# Side-chain edits in a minibinder against a Clp ATPase C-terminal domain

The target is a bacterial protein containing a Clp ATPase C-terminal domain. Its site is a mostly helical surface, with leucines and alanines among charged and polar residues.

Target sequence: MLSKDDLEKIVEIQLEHLSKRLREKHINVEFTDNAKKQLMDEGYDPAFGARPLKRTIQQRLENRLAAELLEGKFAPGDSIKIDADGHSFKFEKIN

Starting minibinder, 84 residues: MTARERVEQIGREAMIQLEVVAALMEPEDAGKLVRGYADAKSAEDFKRRLEPVDLPEEIKRSLVKFYRRVKRQQREAIRNGAAQ

Structure prediction before any mutation:
């Protein structure tokens, strides 16, 4: 069984993987503490531990980013702040 | 800049954005996406080429809209060049 500390470390590792892929394409991302907390809450299942986390990141972050990029809201060279309010994730261009 | 140069610039910028989307995907599907975009002869052809790609239907619809928008921008660049 994973502790909250263990889950937080796994979230950080997975978000770093995502950040590295985007940085290679000249997009910087910043995750707020609220966003990390929401990923932990959604990505943990008592029966499966942190296995759902990769799918959660895909569904809530990667697919949303893809949609926003395709709509023209973001482009290479942008920095993006990813926040959450306990209900939805918010993507905001910074600088 | 000539109309041809503007058309090519729009195409290059579109491919750069598409490759960012591809970076969010598993490599196998990323390759299908990029090749399908490059090979497509129309938005309908692109839609068909997206069928085997493992993406949500919402994202596939956004990709087709993206394709149409890029092609529209290229057509407008040609029209503006012809008007001069």
């Amino acid at each position: 069984m994973l502790s909250k500390d263990d889950l937080e470390k796994i979230v950080e590792i997975q978000l770093e993987h995502l950040s590295k892929r985007l940085r290679e394409k000249h997009i910087n991302v910043e995750f707020t503490d609220n966003a990390k907390k929401q990923l932990m809450d959604e990505g943990y299942d008592p029966a499966f531990g942190a296995r759902p986390l990769k799918r959660t990141i895909q569904q809530r972050l990667e697919n949303r980013l893809a949609a926003e990029l395709l709509e023209g809201k973001f482009a290479p060279g942008d920095s993006i702040k990813i926040d959450a309010d306990g209900h939805s994730f918010k993507f905001e261009k910074i600088n | 800049m000539t109309a041809r140069e503007r058309v090519e610039q729009i195409g290059r910028e579109a491919m750069i954005q598409l490759e960012v989307v591809a970076a969010l995907m598993e490599p196998e599907d990323a390759g299908k996406l990029v090749r399908g975009y490059a090979d497509a002869k129309s938005a309908e052809d692109f839609k068909r080429r997206l069928e085997p790609v493992d993406l949500p239907e919402e994202i596939k619809r956004s990709l087709v809209k993206f394709y149409r928008r890029v092609k529209r921008q290229q057509r407008e660049a040609i029209r503006n060049g012809a008007a001069q």

At the outset, the binder's helix 1 lies against target residues including L22, K25, I27, L65 and L69, while helix 4 meets target N63, A67 and L70. Every structure and binding outcome here is computed rather than measured. Each mutant is compared with its parent, the best design so far.

## 1. S62E

Does the S62E mutant lose or gain affinity relative to the parent?

Prediction: It gains affinity. In helix 4, binder S62 rests against target L70. Glutamate keeps that contact, although it brings a negative charge near target E71. The larger side chain may cover the leucine well enough to outweigh any repulsion. S62E is carried forward.

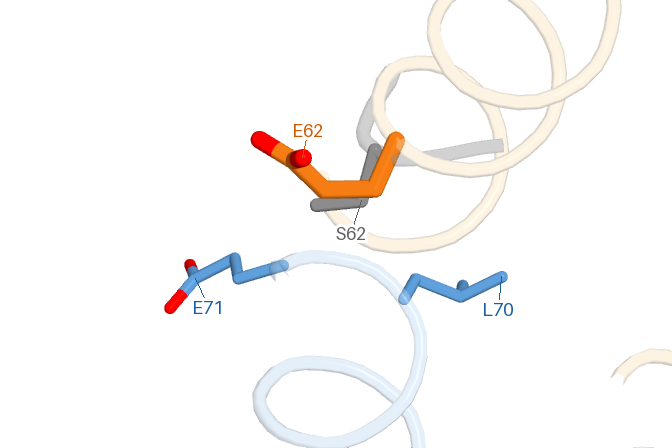
S62E beside target L70 and E71, with the old side chain in gray, the new one in orange and target residues in blue. The close-ups each come from a single predicted structure, whose polar contacts are dashed; the text goes by what most predictions agree on, which may be fewer bonds.

## 2. L24Y

Does L24Y reduce binding to the target?

Prediction: Yes, greatly. Binder L24, in helix 1, nestles among target L22, E62, L65 and A66. With tyrosine there, the binder cannot be placed reliably. This largely nonpolar pocket probably has trouble accommodating a long, rigid ring with a polar tip. L24 stays.

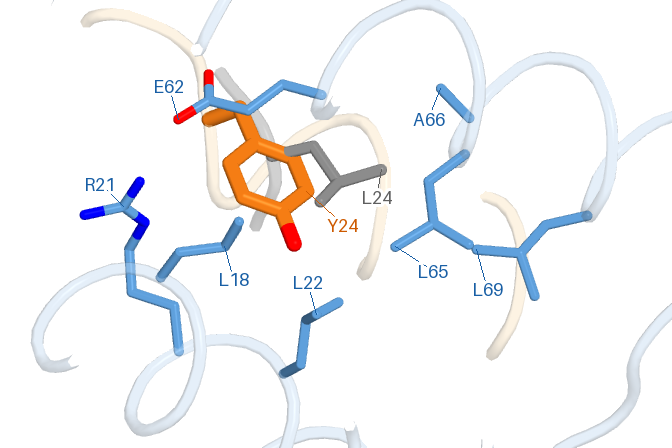
L24Y with target residues including L22, E62, L65 and A66.

## 3. L55E

Is the effect of L55E on affinity positive, negative, or null?

Prediction: Strongly negative. Binder L55 sits in a loop and only grazes target N63. Glutamate brushes target Q58 and N63, and binder I59 gains contact with that same asparagine. These small changes do not explain so large a loss. The parent keeps L55.

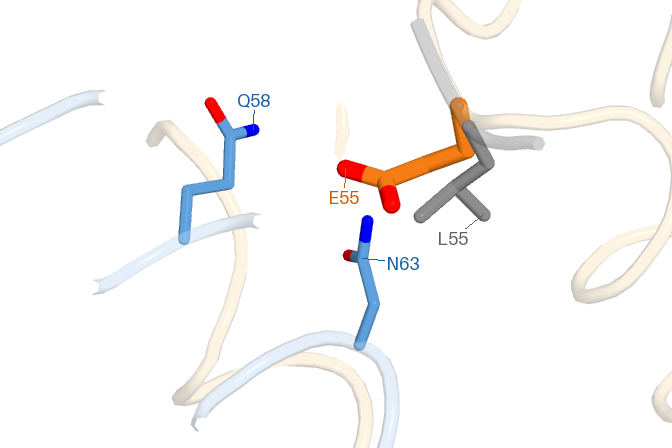
L55E with target Q58 and N63.

## 4. A23L

How does A23L alter the way the binder recognises the target?

Prediction: Recognition worsens sharply. Either residue at this helix 1 position lies against target K25 and forms a backbone hydrogen bond to target R21. Nearby, however, binder V21 loses contact with target L69. Leucine's branched, nonpolar side chain may shift how the helix sits. The edit is dropped.

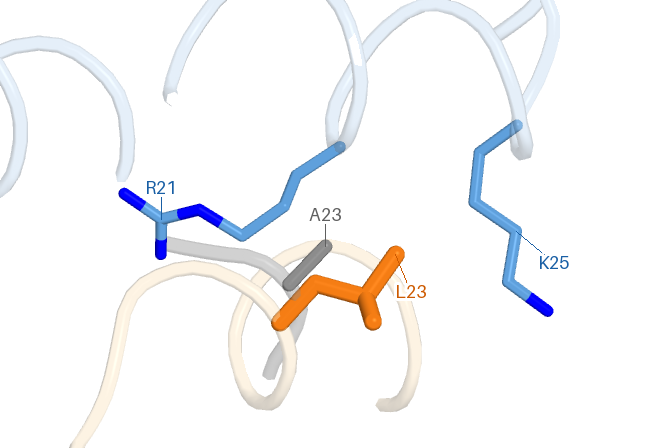
A23L with target R21 and K25.

## 5. F66E

What is the binding consequence of F66E?

Prediction: Decline. Binder F66, in helix 4, covers target L70, whereas glutamate finds no lasting partner. Binder R69 also loses its hydrogen bond to that leucine's backbone. Elsewhere, binder D54 gains a hydrogen bond to target Q58, binder I59 meets target N63, and binder E62 is no longer close to target E71. These changes apparently cannot make up for the ring, and F66 stays.

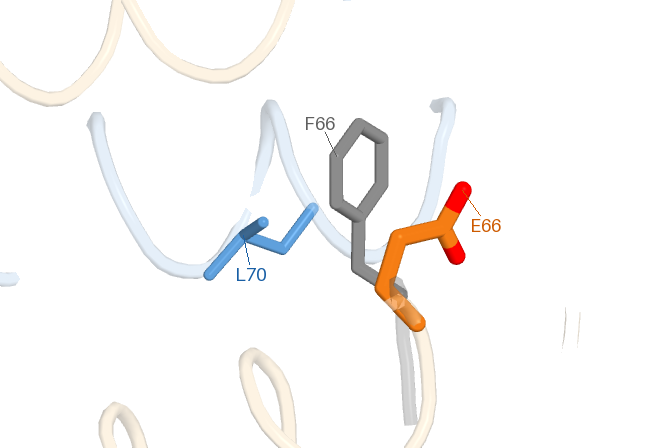
F66E with target L70.

## 6. V20E

Does the V20E mutant lose or gain affinity against its parent?

Prediction: It loses a great deal. Binder V20, in helix 1, fits against target K25, I27 and L69, and the mutant has no dependable bound arrangement. Although the lysine might seem a partner for glutamate, burying a charge beside isoleucine and leucine probably costs too much. V20 is retained.

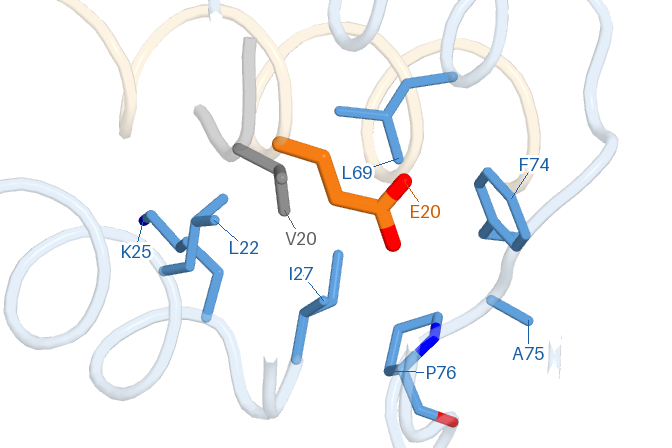
V20E with target residues including K25, I27 and L69.

## 7. L24N

Does L24N weaken binding?

Prediction: Yes, severely. In place of leucine's fit among target L22, E62, L65 and A66, the modelling yields no trustworthy placement. Asparagine branches at the same point as leucine, but its amide is polar and would likely give up hydrogen bonds to water for little return in this pocket. The parent is unchanged.

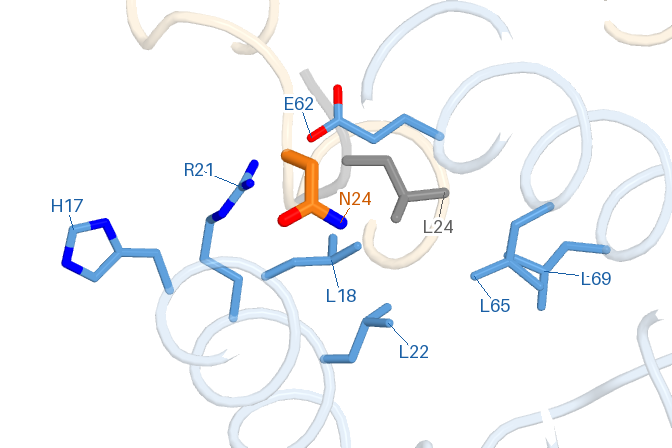
L24N laid onto the parent's pose, with target residues including L22, E62 and L65.

## 8. L24I

Is the effect of L24I on affinity positive, negative, or null?

Prediction: Negative. Isoleucine still reaches target L22, E62, L65 and A66, and adds a backbone hydrogen bond to target R21. Binder I59 gains contact with target N63, while binder E62 leaves target L70. The loss is milder than with tyrosine or asparagine, suggesting that an aliphatic side chain suits the pocket but that branching next to the backbone fits less well. L24 stays.

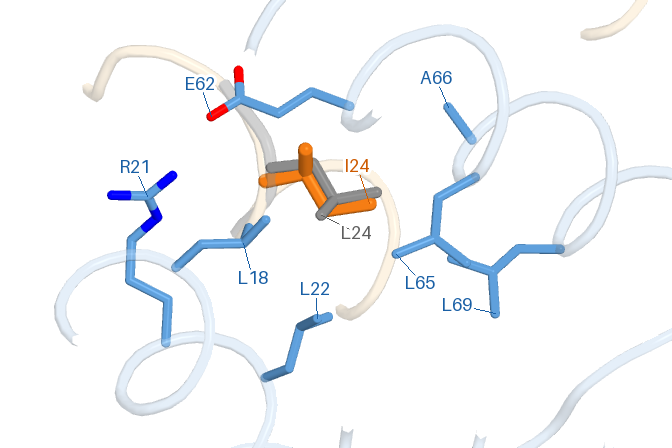
L24I with target residues including R21, L22, E62, L65 and A66.

## 9. F66I

How does F66I alter recognition of the target?

Prediction: Recognition worsens. Isoleucine still touches target L70, and binder Q17 now does too. Binder M25 gains a backbone hydrogen bond to target R21, binder D54 bonds to target Q58, and binder E62 moves clear of target E71's charge. However, binder V21 parts from target L69, and binder R69 loses its bond to the target backbone, as it does with F66E. The aromatic ring may hold helix 4 in a way that neither replacement does. F66 is kept.

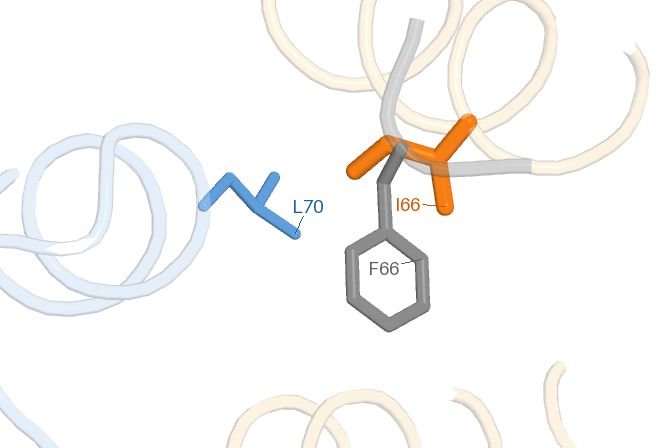
F66I with target L70.

## 10. Q17T

What verdict describes the binding consequence of Q17T?

Prediction: Improvement. Binder Q17, in helix 1, hydrogen-bonds to the backbone of target L69, whereas threonine packs against that residue. Binder V21 also gains contact with target A66, and binder I59 with target N63. The shorter side chain may let the surfaces settle together, repaying the lost hydrogen bond. Q17T joins S62E in the parent.

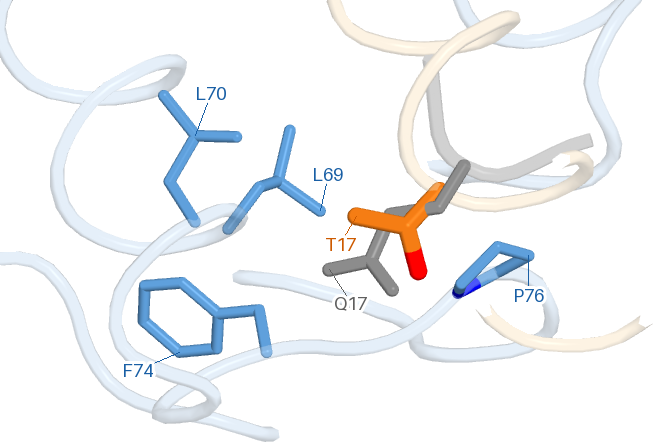
Q17T with target L69, L70, F74 and P76.

## 11. V20Y

Does affinity fall or rise in the V20Y mutant?

Prediction: It falls steeply. Tyrosine keeps valine's contacts with target I27 and L69, trades target K25 for P76, and hydrogen-bonds to the backbone of target G77. Binder E58 also gains a salt bridge with target R64. Yet binder V21 loses target L69, and binder A23 loses its backbone bond to target R21. The ring plausibly reaches the target's loop at the price of lifting helix 1. V20 stays.

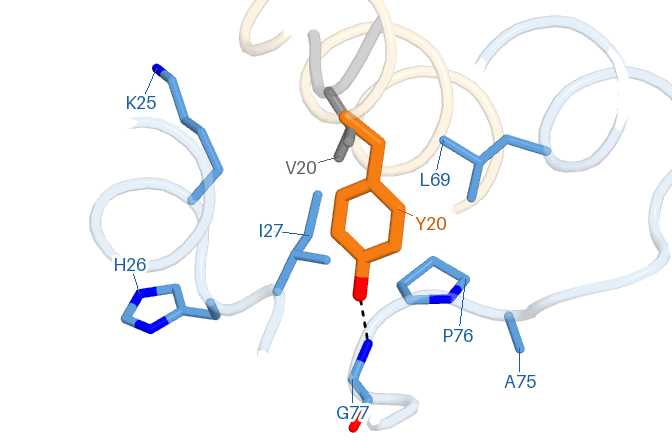
V20Y with target residues including K25, I27, L69, P76 and G77.

## 12. L63A

Does L63A reduce binding to the target?

Prediction: No, it increases it. Binder L63, in helix 4, presses on target L70, which alanine hardly reaches. Meanwhile, binder E58 forms a salt bridge with target R64. Removing bulk may let the helix sit more comfortably, though V20Y shows that this bridge alone does not ensure a gain. L63A is carried forward.

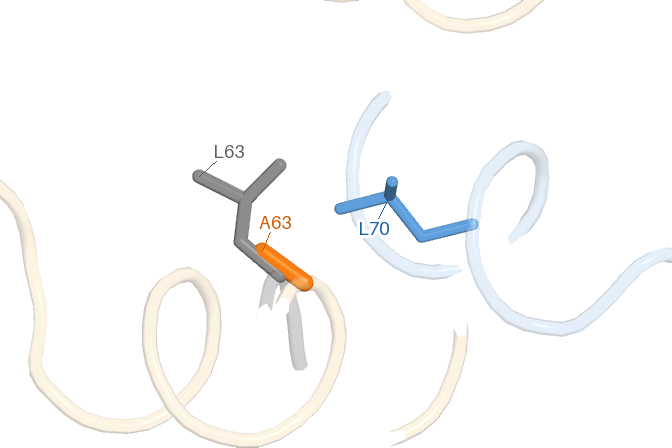
L63A with target L70.

## 13. I16A

Is the effect of I16A on affinity positive, negative, or null?

Prediction: Positive. Binder I16, in helix 1, leans on P76 in a target loop, and alanine leaves only a glancing contact. The contacts do not account for the gain, although alanine's strong preference for helices could contribute. I16A enters the parent.

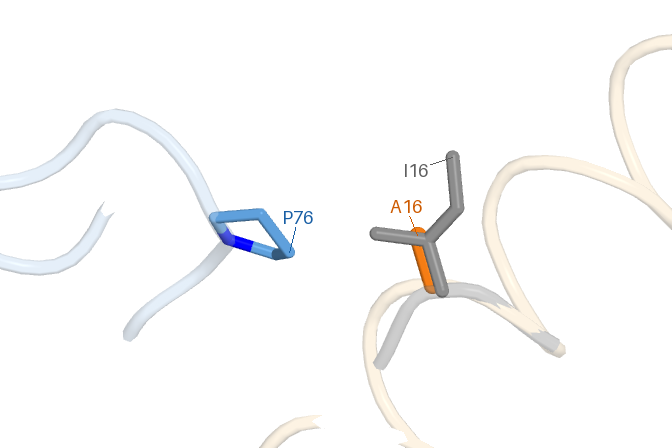
I16A with target P76.

## 14. L24I

How does L24I alter recognition now that the parent also carries Q17T, L63A and I16A?

Prediction: Recognition worsens again. Isoleucine keeps leucine's contacts with target L22, E62, L65 and A66 and adds the backbone bond to target R21. This time no contact is lost elsewhere, which points toward the side chain itself, perhaps its shape or its weaker preference for a helix. The edit is set aside.

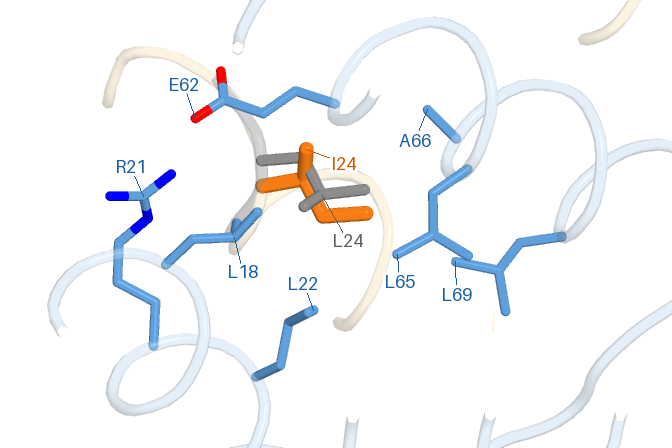
L24I with target residues including R21, L22, E62, L65 and A66.

## 15. A23E

What is the binding consequence of A23E?

Prediction: None. The mutant is about level with the parent. Glutamate preserves alanine's backbone bond to target R21 and its contact with target K25, while binder L24 adds a backbone bond to target Q58. Size alone therefore seems not to explain the A23L result, and an acidic side chain may be easier to tolerate beside these basic residues. The parent keeps A23.

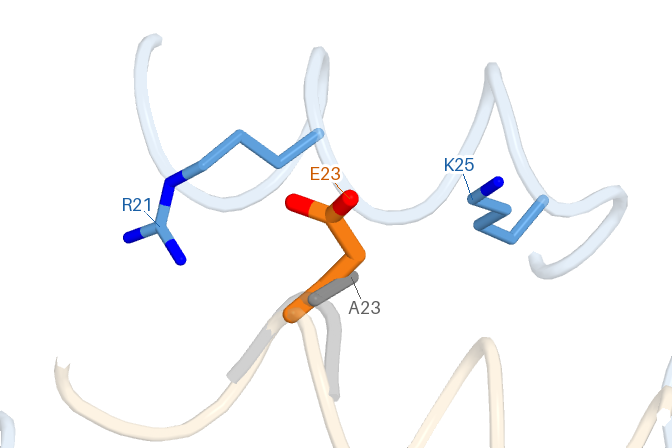
A23E with target R21 and K25.

## 16. E62V

Does the binder lose or gain affinity with E62V?

Prediction: Neither, to any clear degree. Valine touches target L70 and E71 as glutamate does. The pairing of like charges disappears, but so does the salt bridge from binder E58 to target R64. These effects may cancel, or packing may matter more here than charge. Binder E62 stays.

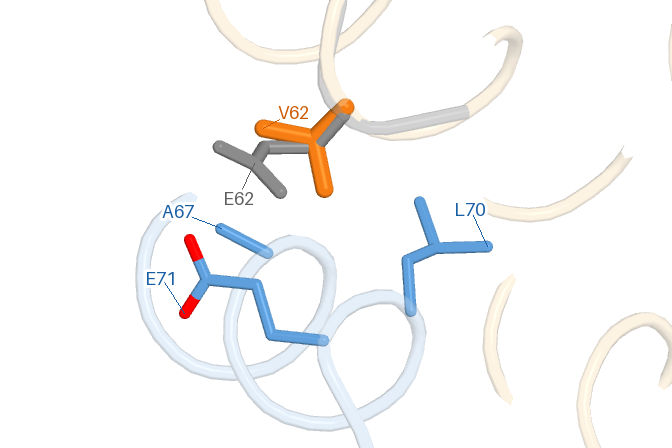
E62V with target A67, L70 and E71.

## What this target wants from a binder

The best design overall carries I16A, Q17T, S62E and L63A. It is predicted to bind far better than the start, with a confidently modelled interface.

Final sequence: MTARERVEQIGREAMATLEVVAALMEPEDAGKLVRGYADAKSAEDFKRRLEPVDLPEEIKREAVKFYRRVKRQQREAIRNGAAQ

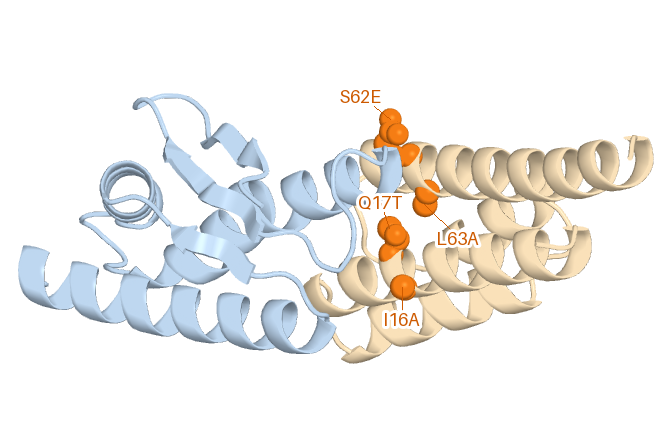
The final complex, with the target in pale blue, the binder in pale orange and the side chains changed by I16A, Q17T, S62E and L63A as orange spheres.

On helix 1, the predictions favor closely fitted aliphatic side chains: leucine at 24 for the pocket of target L22, E62, L65 and A66, and valine at 20 against target K25, I27, L69 and P76. Around them, they favor threonine at 17 against target L69, alanine at 16, and alanine or glutamate at 23. On helix 4, they favor phenylalanine at 66 over target L70, a small alanine at 63, and glutamate or valine at 62.

The modelled interface also includes binder V21 against target A66, L69 and L70, binder P56 and I59 against target N63, and binder R69 bonded to the backbone of target L70. Binder E19 and E58 form salt bridges with target K25 and R64, respectively. These binder positions are not varied, so their preferences remain open.

The predictions argue against polar or bulky aromatic residues at binder positions 20 and 24, and even against isoleucine at 24. They also disfavor leucine at 23, glutamate at 55, and giving up the ring at 66. Overall, they favor preserving the central nonpolar fit and trimming selected neighbours over adding hydrogen bonds that come at its expense.